The target was a bacterial BrnT family toxin.

Target sequence: MNYEFDPAKNESNLGKHGLSLTDAEGFEWETAIVREDTRMKYAEPRFEATGYIGDRLHVMIYCRRSDAVRVISLRKANKREEKRYAET

Starting nanobody, numbered sequentially along the chain: EVQLVESGGGLVQPGGSLTLSCAASGSVSSIKTMAWYRQAPGKKRELVAGIFRSGTALYMDSVKGRFTISRDNAKNSVYLQMNSLRAEDTAVYYCAANEREYFRVGGDMDYWGQGTLVTVSS

Here is the predicted structure of the unmutated complex.
């Protein structure tokens, strides 16, 4: 699994969430749930993956490029998202 | 209740192509997402490609650029065009559907087909 990101998005993510987008390298896809991100009309499809990094559930917004996952944002899941994940 | 029936599997040489088809019947209006999974001998079933009701497709890295998923909502059918096939693509391919707007990468979907074998061999 190859990962990439926009350096400007990484800087923004660090400021907003305290996480580097490089942390996505630890994301556990096998148990992840993927939804379409339809919050806006994007030039390319975006997806929301909910899954673990270590012991903590995270939410990743990403899109697909060539042979990589392009990470747009990464944050810890909130309590509603943890409950939804457990109920899914 | 939804029933899924796959077709199109077979034996093909490396570099070859196949088209898999899956027709849904029964309570088809409840279907939100459809997907293809595959299971190679001794391995877990894995997502290959999924398609949302909107037509937006998601591909795993191993097949991106080689496989194309599409759906025909009028026929309640989903298709997988497989090009540039490789030996590692050998598996039983399963059609799957879900009543919700998500995919589980590890493969716990609401409805499953019987599977169709694809063998890529010289």
């Amino acid at each position: 699994m190859n990962y990439e990101f926009d350096p400007a998005k990484n800087e923004s993510n660090l400021g907003k969430h305290g996480l580097s987008l490089t942390d996505a390298e630890g994301f556990e896809w096998e148990t992840a749930i993927v939804r379409e991100d339809t919050r806006m009309k994007y030039a390319e499809p975006r997806f929301e993956a909910t899954g673990y990094i270590g012991d903590r559930l995270h939410v990743m917004i990403y899109c697909r490029r060539s042979d990589a996952v392009r990470v747009i944002s990464l944050r810890k899941a909130n309590k509603r998202e943890e409950k939804r994940y457990a109920e899914t | 209740e939804v029933q899924l029936v796959e077709s199109g599997g077979g034996l093909v040489q490396p570099g070859g192509s196949l088209t898999l088809s899956c027709a849904a019947s029964g309570s088809v209006s409840s279907i939100k997402t459809m997907a293809w999974y595959r299971q190679a001998p001794g391995k877990k079933r894995e997502l290959v490609a999924g398609i949302f009701r909107s037509g937006t497709a998601l591909y795993m890295d191993s097949v991106k650029g080689r496989f194309t998923i599409s759906r025909d909502n009028a026929k309640n059918s989903v298709y997988l065009q497989m090009n540039s096939l490789r030996a590692e693509d050998t598996a039983v391919y399963y059609c799957a559907a879900n009543e919700r707007e998500y995919f589980r990468v590890g493969g716990d979907m609401d409805y499953w087909g019987q599977g169709t074998l694809v063998t890529v061999s010289s």

All structures and outcomes described here were computed predictions, and none was confirmed by experiment.

The first candidate changed tyrosine 102 to glycine in the binder's CDR3 loop, and the mutation was predicted to be tolerated. Tyr102 had rested against target residues Ile33, Arg35 and Thr88, whereas glycine only grazed Val34 and Arg35. Elsewhere, binder Arg100 met target Thr88, and one close pairing of like charges gave way to another. These shifts may have offset the loss of the ring, or it may have contributed little. The starting design was retained.

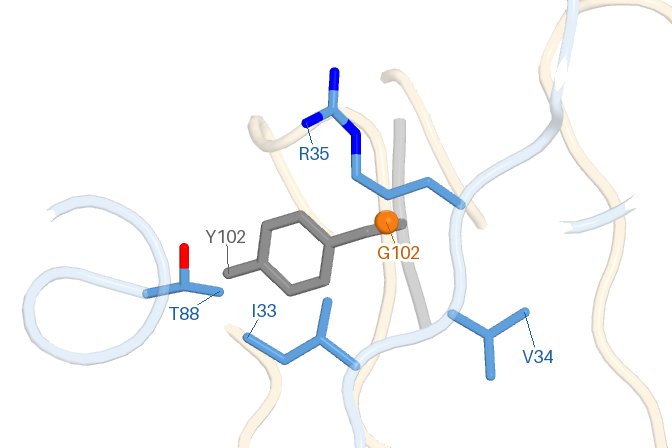
Tyrosine 102 to glycine, with the old side chain in gray, the new residue in orange and target Ile33, Val34, Arg35 and Thr88 in blue. Throughout, dashed lines are the polar contacts of just the one model drawn; the description keeps to bonds found in a majority of the models.

Phenylalanine 52 to tyrosine and leucine 58 to glutamate in CDR2, combined with arginine 104 to tryptophan in CDR3, came out far behind the start in the prediction. Binder Phe52 had lain against target Arg35, Glu36 and Phe47, Leu58 against target Val34 and Phe47, and Arg104 against target Ile33 and Thr88. The candidate could not be placed reliably on the toxin. Polar groups beside target Phe47 were a plausible cause, but the individual effects could not be separated.

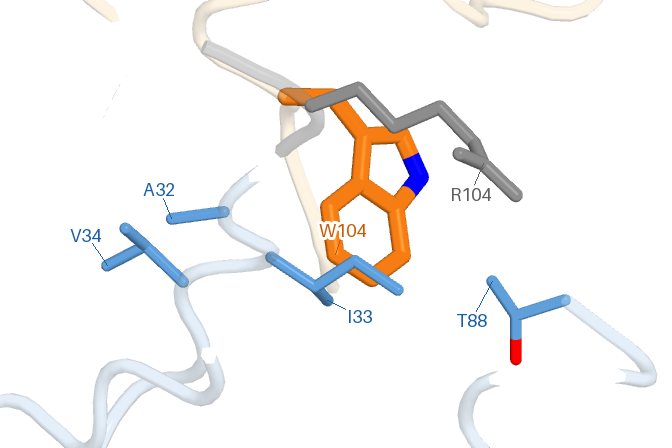
Arginine 104 to tryptophan, overlaid on the earlier design's pose, with target Ala32, Ile33, Val34 and Thr88.

Changing phenylalanine 103 to isoleucine in CDR3 was predicted to be advantageous. Both residues formed the same main-chain hydrogen bond with target Val34, and the only new contact lay elsewhere, between framework Lys64 and target Arg65. The local contacts therefore did not explain the gain, although a β-branched residue may have favored the extended backbone needed to pair with a target strand. This candidate became the best design so far.

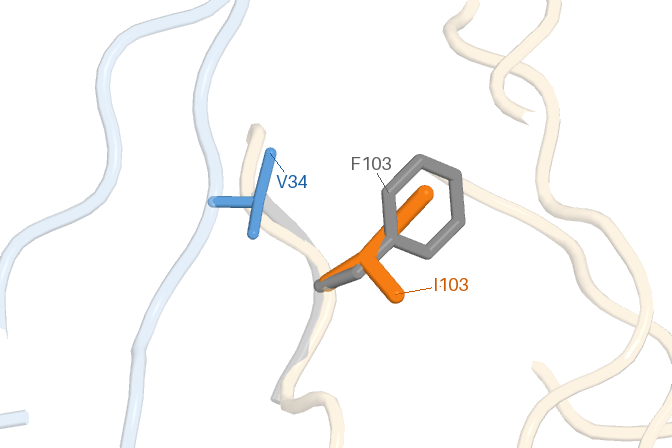
Phenylalanine 103 to isoleucine, beside target Val34.

On that background, predicted affinity fell when the next candidate changed arginine 104 to isoleucine. The arginine had leaned on target Ile33 and Thr88 and formed a hydrogen bond to the Thr88 backbone. Isoleucine still touched Thr88 but lost the other interactions, and binder Lys64 parted from target Arg65 and Ser66. A long hydrogen-bond donor apparently suited this site better than a short hydrocarbon, and Arg104 was kept.

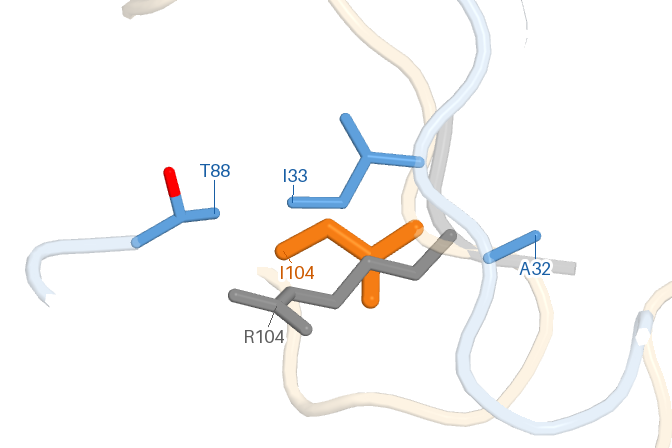
Arginine 104 to isoleucine, with target Ala32, Ile33 and Thr88.

Valine 105 to isoleucine, also in CDR3, left the prediction essentially unchanged. The residue kept its contact with target Trp29 and its main-chain hydrogen bond to target Ala32, while its packing shifted from Ala32 to nearby Val34. This looked like an even exchange of nonpolar contacts, and the mutation was not carried forward.

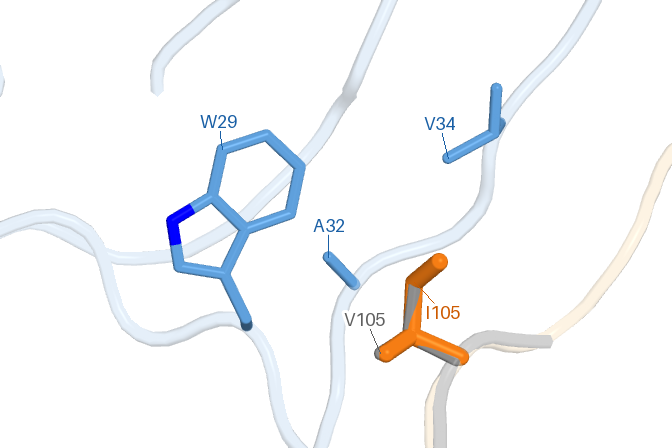
Valine 105 to isoleucine, with target Trp29, Ala32 and Val34.

The mutation of tyrosine 102 to leucine came out ahead in the prediction. In the best design so far, Tyr102 packed only against target Thr88, whereas leucine also reached target Ile33 and Arg35. The aliphatic side chain may have fitted this surface more readily, though the earlier tolerance of glycine suggested that packing here was not essential. Leu102 was carried forward with Ile103.

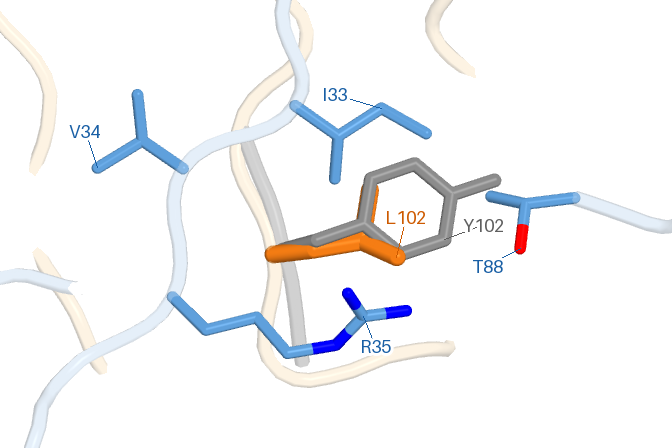
Tyrosine 102 to leucine, with target Ile33, Val34, Arg35 and Thr88.

A candidate combining serine 54 to threonine in CDR2 with glutamate 101 to arginine and glycine 106 to alanine in CDR3 was less likely to bind, by the model. Thr54 preserved the hydrogen bond to target Glu36, and Arg101 removed a negative charge from beside that same residue. Ala106, however, lost the main-chain hydrogen bond that glycine had made with target Glu30. That loss may have outweighed any electrostatic relief, but no mutation was tested alone, and all were set aside.

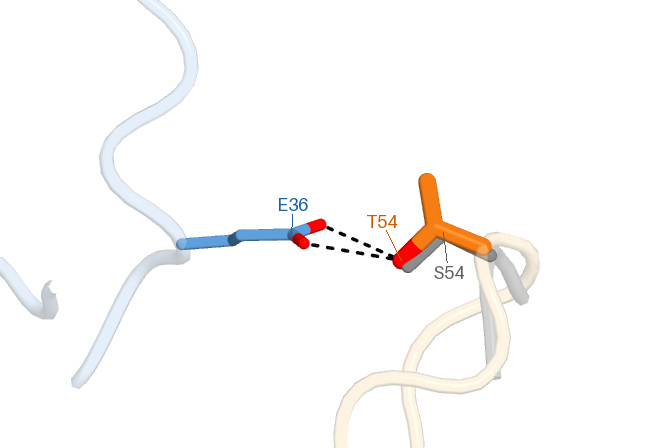
Serine 54 to threonine, beside target Glu36.

Valine 105 to isoleucine was tried again, now alongside Leu102, and was predicted to be neutral. Isoleucine retained all of valine's interactions with target Trp29 and Ala32 and additionally touched target Val34. The extra contact brought no evident benefit, suggesting that valine already filled the site adequately, and valine remained.

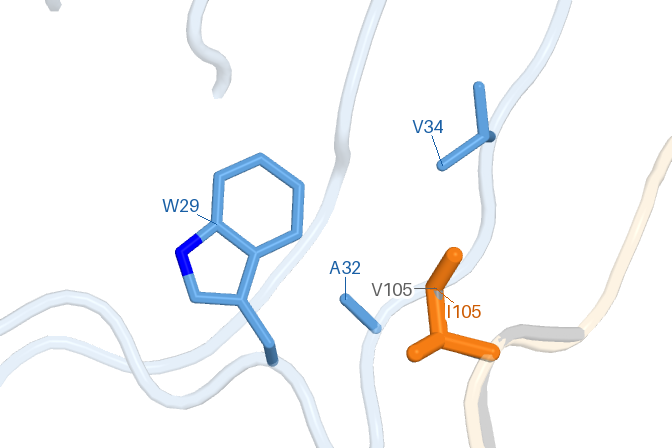
Valine 105 to isoleucine, shown among target Trp29, Ala32 and Val34.

Predicted affinity also held steady with leucine 102 to glutamate. The glutamate stayed against target Ile33 but gave up leucine's packing with target Arg35 and Thr88. A negative charge near Arg35 might have compensated, although no salt bridge appeared. As with glycine, the result pointed to a permissive position. Leu102 stayed in the design.

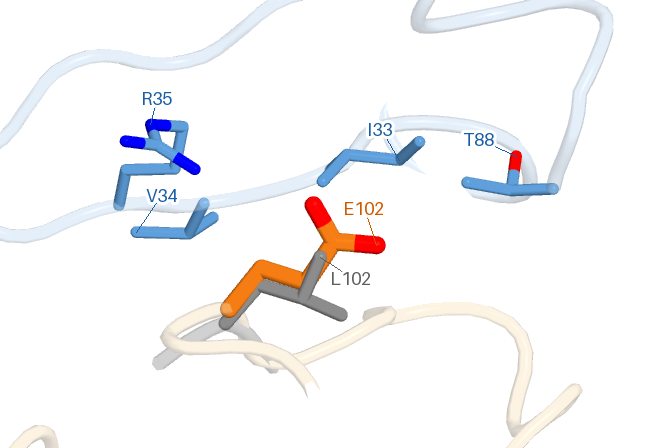
Leucine 102 to glutamate, with target Ile33, Val34, Arg35 and Thr88.

Together, the CDR2 mutations serine 54 to alanine, leucine 58 to tyrosine and tyrosine 59 to histidine raised predicted affinity. Ala54 gave up the hydrogen bond to target Glu36, while His59 kept the backbone hydrogen bond to target Arg64. Tyr58 preserved leucine's contacts with target Val34, Phe47 and Arg64, reached target Tyr62, and formed hydrogen bonds with Tyr62 and Arg64. Its ring thus covered a hydrophobic patch while carrying a hydroxyl to polar partners. This was the likeliest source of the gain, though the combination could not establish it. All three mutations entered the best design so far.

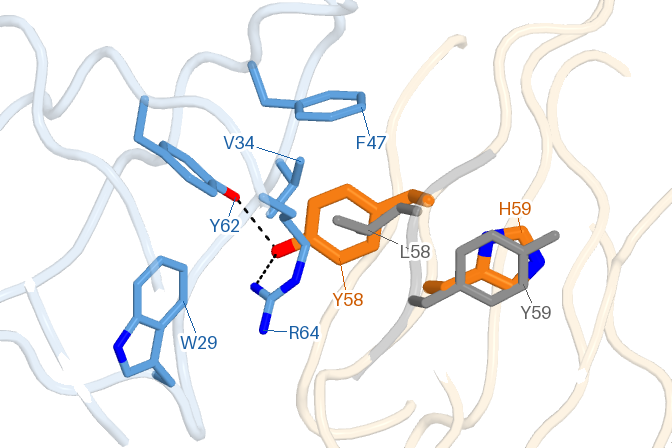
Leucine 58 to tyrosine and tyrosine 59 to histidine, with target Trp29, Val34, Phe47, Tyr62 and Arg64.

Threonine 56 to lysine, in the same loop, was predicted to be severely damaging. Thr56 had formed a hydrogen bond with target Glu36 while nestling against Glu36, Pro45 and Phe47. With lysine, no dependable binding arrangement emerged. Although a positive charge might seem suited to a neighboring glutamate, the long side chain probably could not reproduce threonine's compact fit.

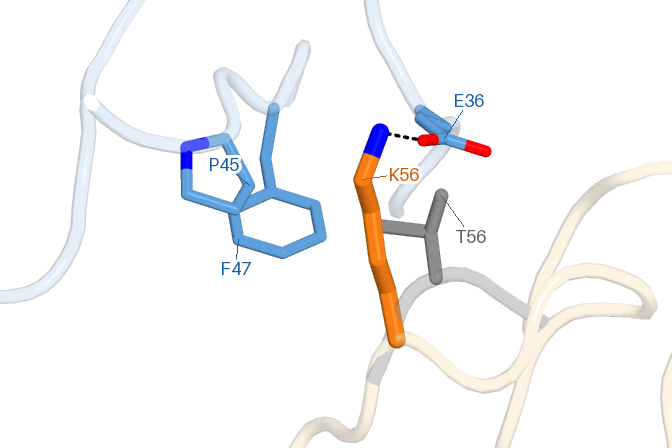
Threonine 56 to lysine, with target Glu36, Pro45 and Phe47.

With valine 105 to tryptophan, the candidate fell far behind the best design so far in the prediction. The main-chain hydrogen bond to target Ala32 survived, as did the contact with target Trp29, but the indole packed against target Met1 in place of Ala32. Since isoleucine had been accepted, tryptophan was probably too bulky to settle where valine sat.

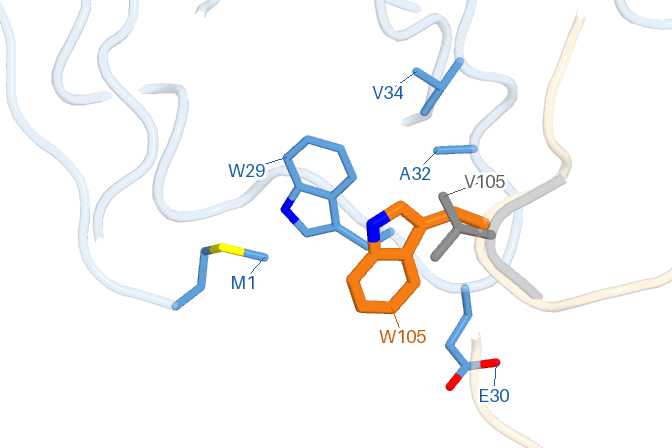
Valine 105 to tryptophan, with target Met1, Trp29, Glu30, Ala32 and Val34.

At the same position, valine 105 to asparagine was expected to hurt greatly. The model found no trustworthy placement for this binder. Asparagine is close to valine in size, but its polar amide was presumably a poor partner for target Trp29 and Ala32, and it lacks the β-branching that favors an extended backbone. Val105 was again retained.

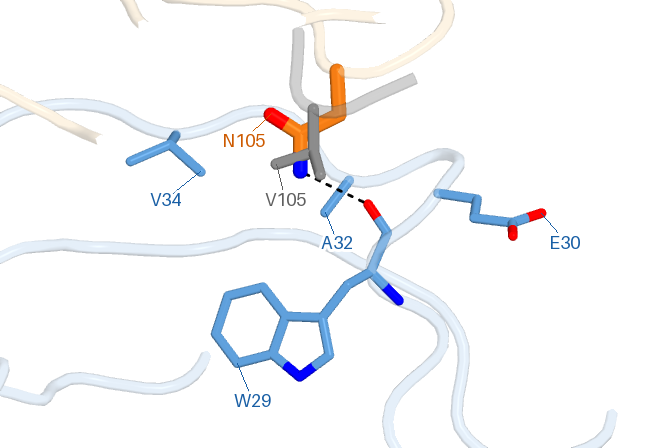
Valine 105 to asparagine, with target Trp29, Glu30, Ala32 and Val34.

The next candidate changed tyrosine 58 to phenylalanine, and predicted affinity fell sharply. The ring still lay on target Val34 and Phe47, but the packing and hydrogen bonds with target Tyr62 and Arg64 disappeared. Binder Arg104 also lost its hydrogen bond to target Thr88, and binder Glu101 approached the like-charged target Glu36. Because only a hydroxyl had been removed, the comparison singled out that group as important, and Tyr58 stayed.

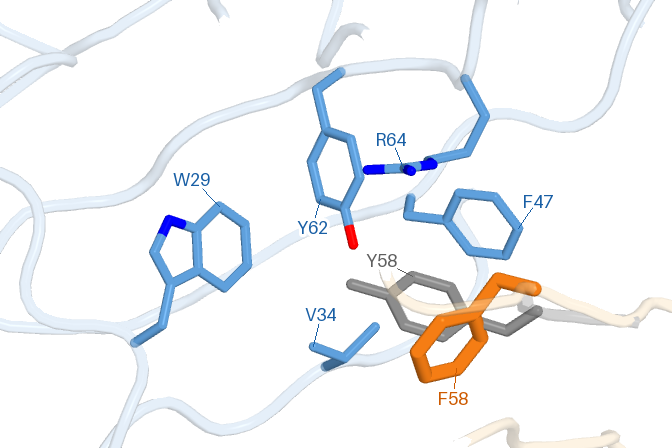
Tyrosine 58 to phenylalanine, with target Trp29, Val34, Phe47, Tyr62 and Arg64.

Threonine 56 to leucine made the nanobody much less likely to bind, by the model. Leucine remained in contact with target Glu36, Pro45 and Phe47 but could not donate a hydrogen bond to Glu36, which also lost its contact with binder Phe52. Taken with the lysine result, this suggested that the site required both small size and a hydroxyl, so threonine was kept.

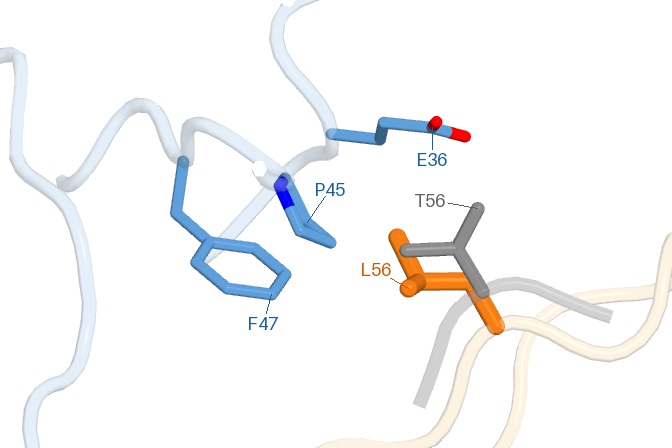
Threonine 56 to leucine, with target Glu36, Pro45 and Phe47.

Tested alone, phenylalanine 52 to tyrosine was predicted to be highly damaging. Phe52 had sat among target Val34, Arg35, Glu36 and Phe47, and the tyrosine variant yielded no reliable complex. There may have been neither room nor a partner for the added hydroxyl, though no contacts were available to confirm this. Phe52 was retained.

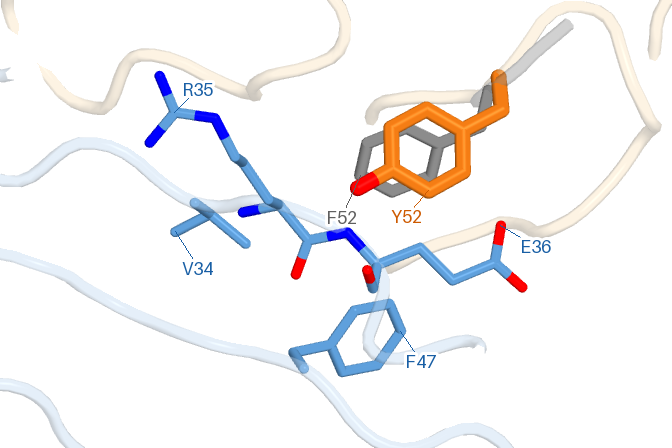
Phenylalanine 52 to tyrosine, overlaid on the earlier design's pose, with target Val34, Arg35, Glu36 and Phe47.

Combining tyrosine 58 to phenylalanine with the CDR3 mutations arginine 100 to glutamate and valine 105 to isoleucine produced a steep fall in predicted affinity. Phe58 touched only target Phe47, and hydrogen bonds from binder His59 and Arg104 to target Arg64 and Thr88, respectively, were lost. Arg100 had merely brushed target Glu87 and Thr88, and its replacement made no lasting contact, while Ile105 added contacts with target Glu30 and Val34. The earlier single mutations implicated Phe58, leaving the effect of Glu100 unresolved.

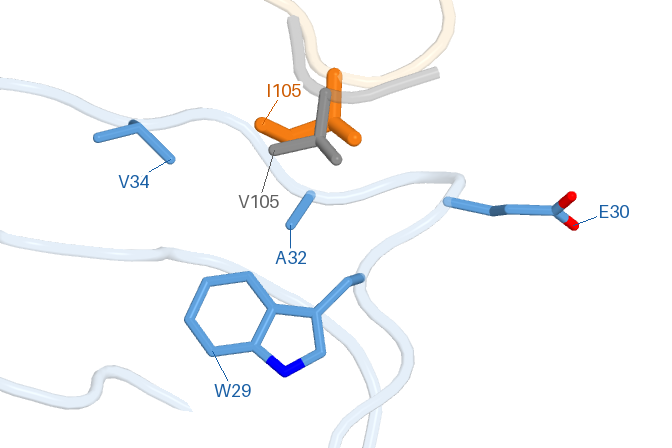
Valine 105 to isoleucine, with target Trp29, Glu30, Ala32 and Val34.

A candidate carrying threonine 56 to arginine, isoleucine 103 to methionine and arginine 104 to isoleucine came out far behind in the prediction. The original residues had formed hydrogen bonds with target Glu36, Val34 and Thr88, respectively, and the variant's position on the toxin was uncertain. Ile104 and other replacements of Thr56 had already been unfavorable alone, so both sites probably contributed. The role of Met103 could not be judged.

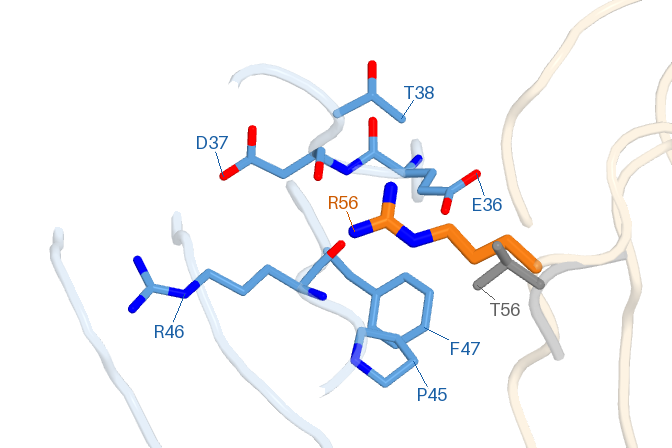
Threonine 56 to arginine, overlaid on the earlier design's pose, with target residues including Glu36, Pro45 and Phe47.

The best design overall carried Ala54, Tyr58, His59, Leu102 and Ile103, and it stood far ahead of the start in the prediction, with a confidently modelled interface.

Final sequence: EVQLVESGGGLVQPGGSLTLSCAASGSVSSIKTMAWYRQAPGKKRELVAGIFRAGTAYHMDSVKGRFTISRDNAKNSVYLQMNSLRAEDTAVYYCAANERELIRVGGDMDYWGQGTLVTVSS

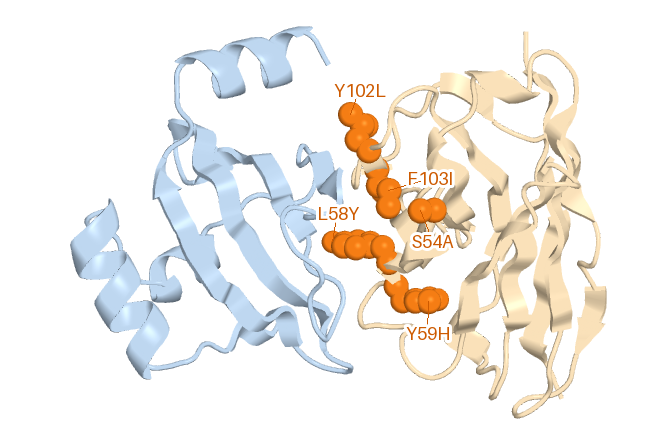
The final complex, with the target in pale blue, the binder in pale orange and side chains that differ from the start as orange spheres.

Overall, the predictions favored a binder whose CDR3 backbone paired with target Val34, Ala32 and Glu30 through Ile103, Val105 and Gly106. Position 105 called for a modest, branched hydrophobic residue against target Trp29, either valine or isoleucine. Isoleucine was preferred to phenylalanine at 103, and arginine at 104 supplied a hydrogen bond to the backbone of target Thr88. Position 102 was more forgiving, with leucine and glutamate faring similarly.

In CDR2, the predictions favored closely matched side chains around target Phe47: an unsubstituted phenyl ring at 52, a threonine at 56 bonded to target Glu36, and a tyrosine at 58 whose hydroxyl reached target Tyr62 and Arg64. That arginine was further held by the binder's His59 backbone and a salt bridge from framework Asp61. The changes to avoid, by the model, were adding a hydroxyl at 52, removing it at 58, placing long or purely hydrophobic residues at 56, exchanging Arg104 for a short nonpolar residue, and putting a bulky or polar side chain at 105.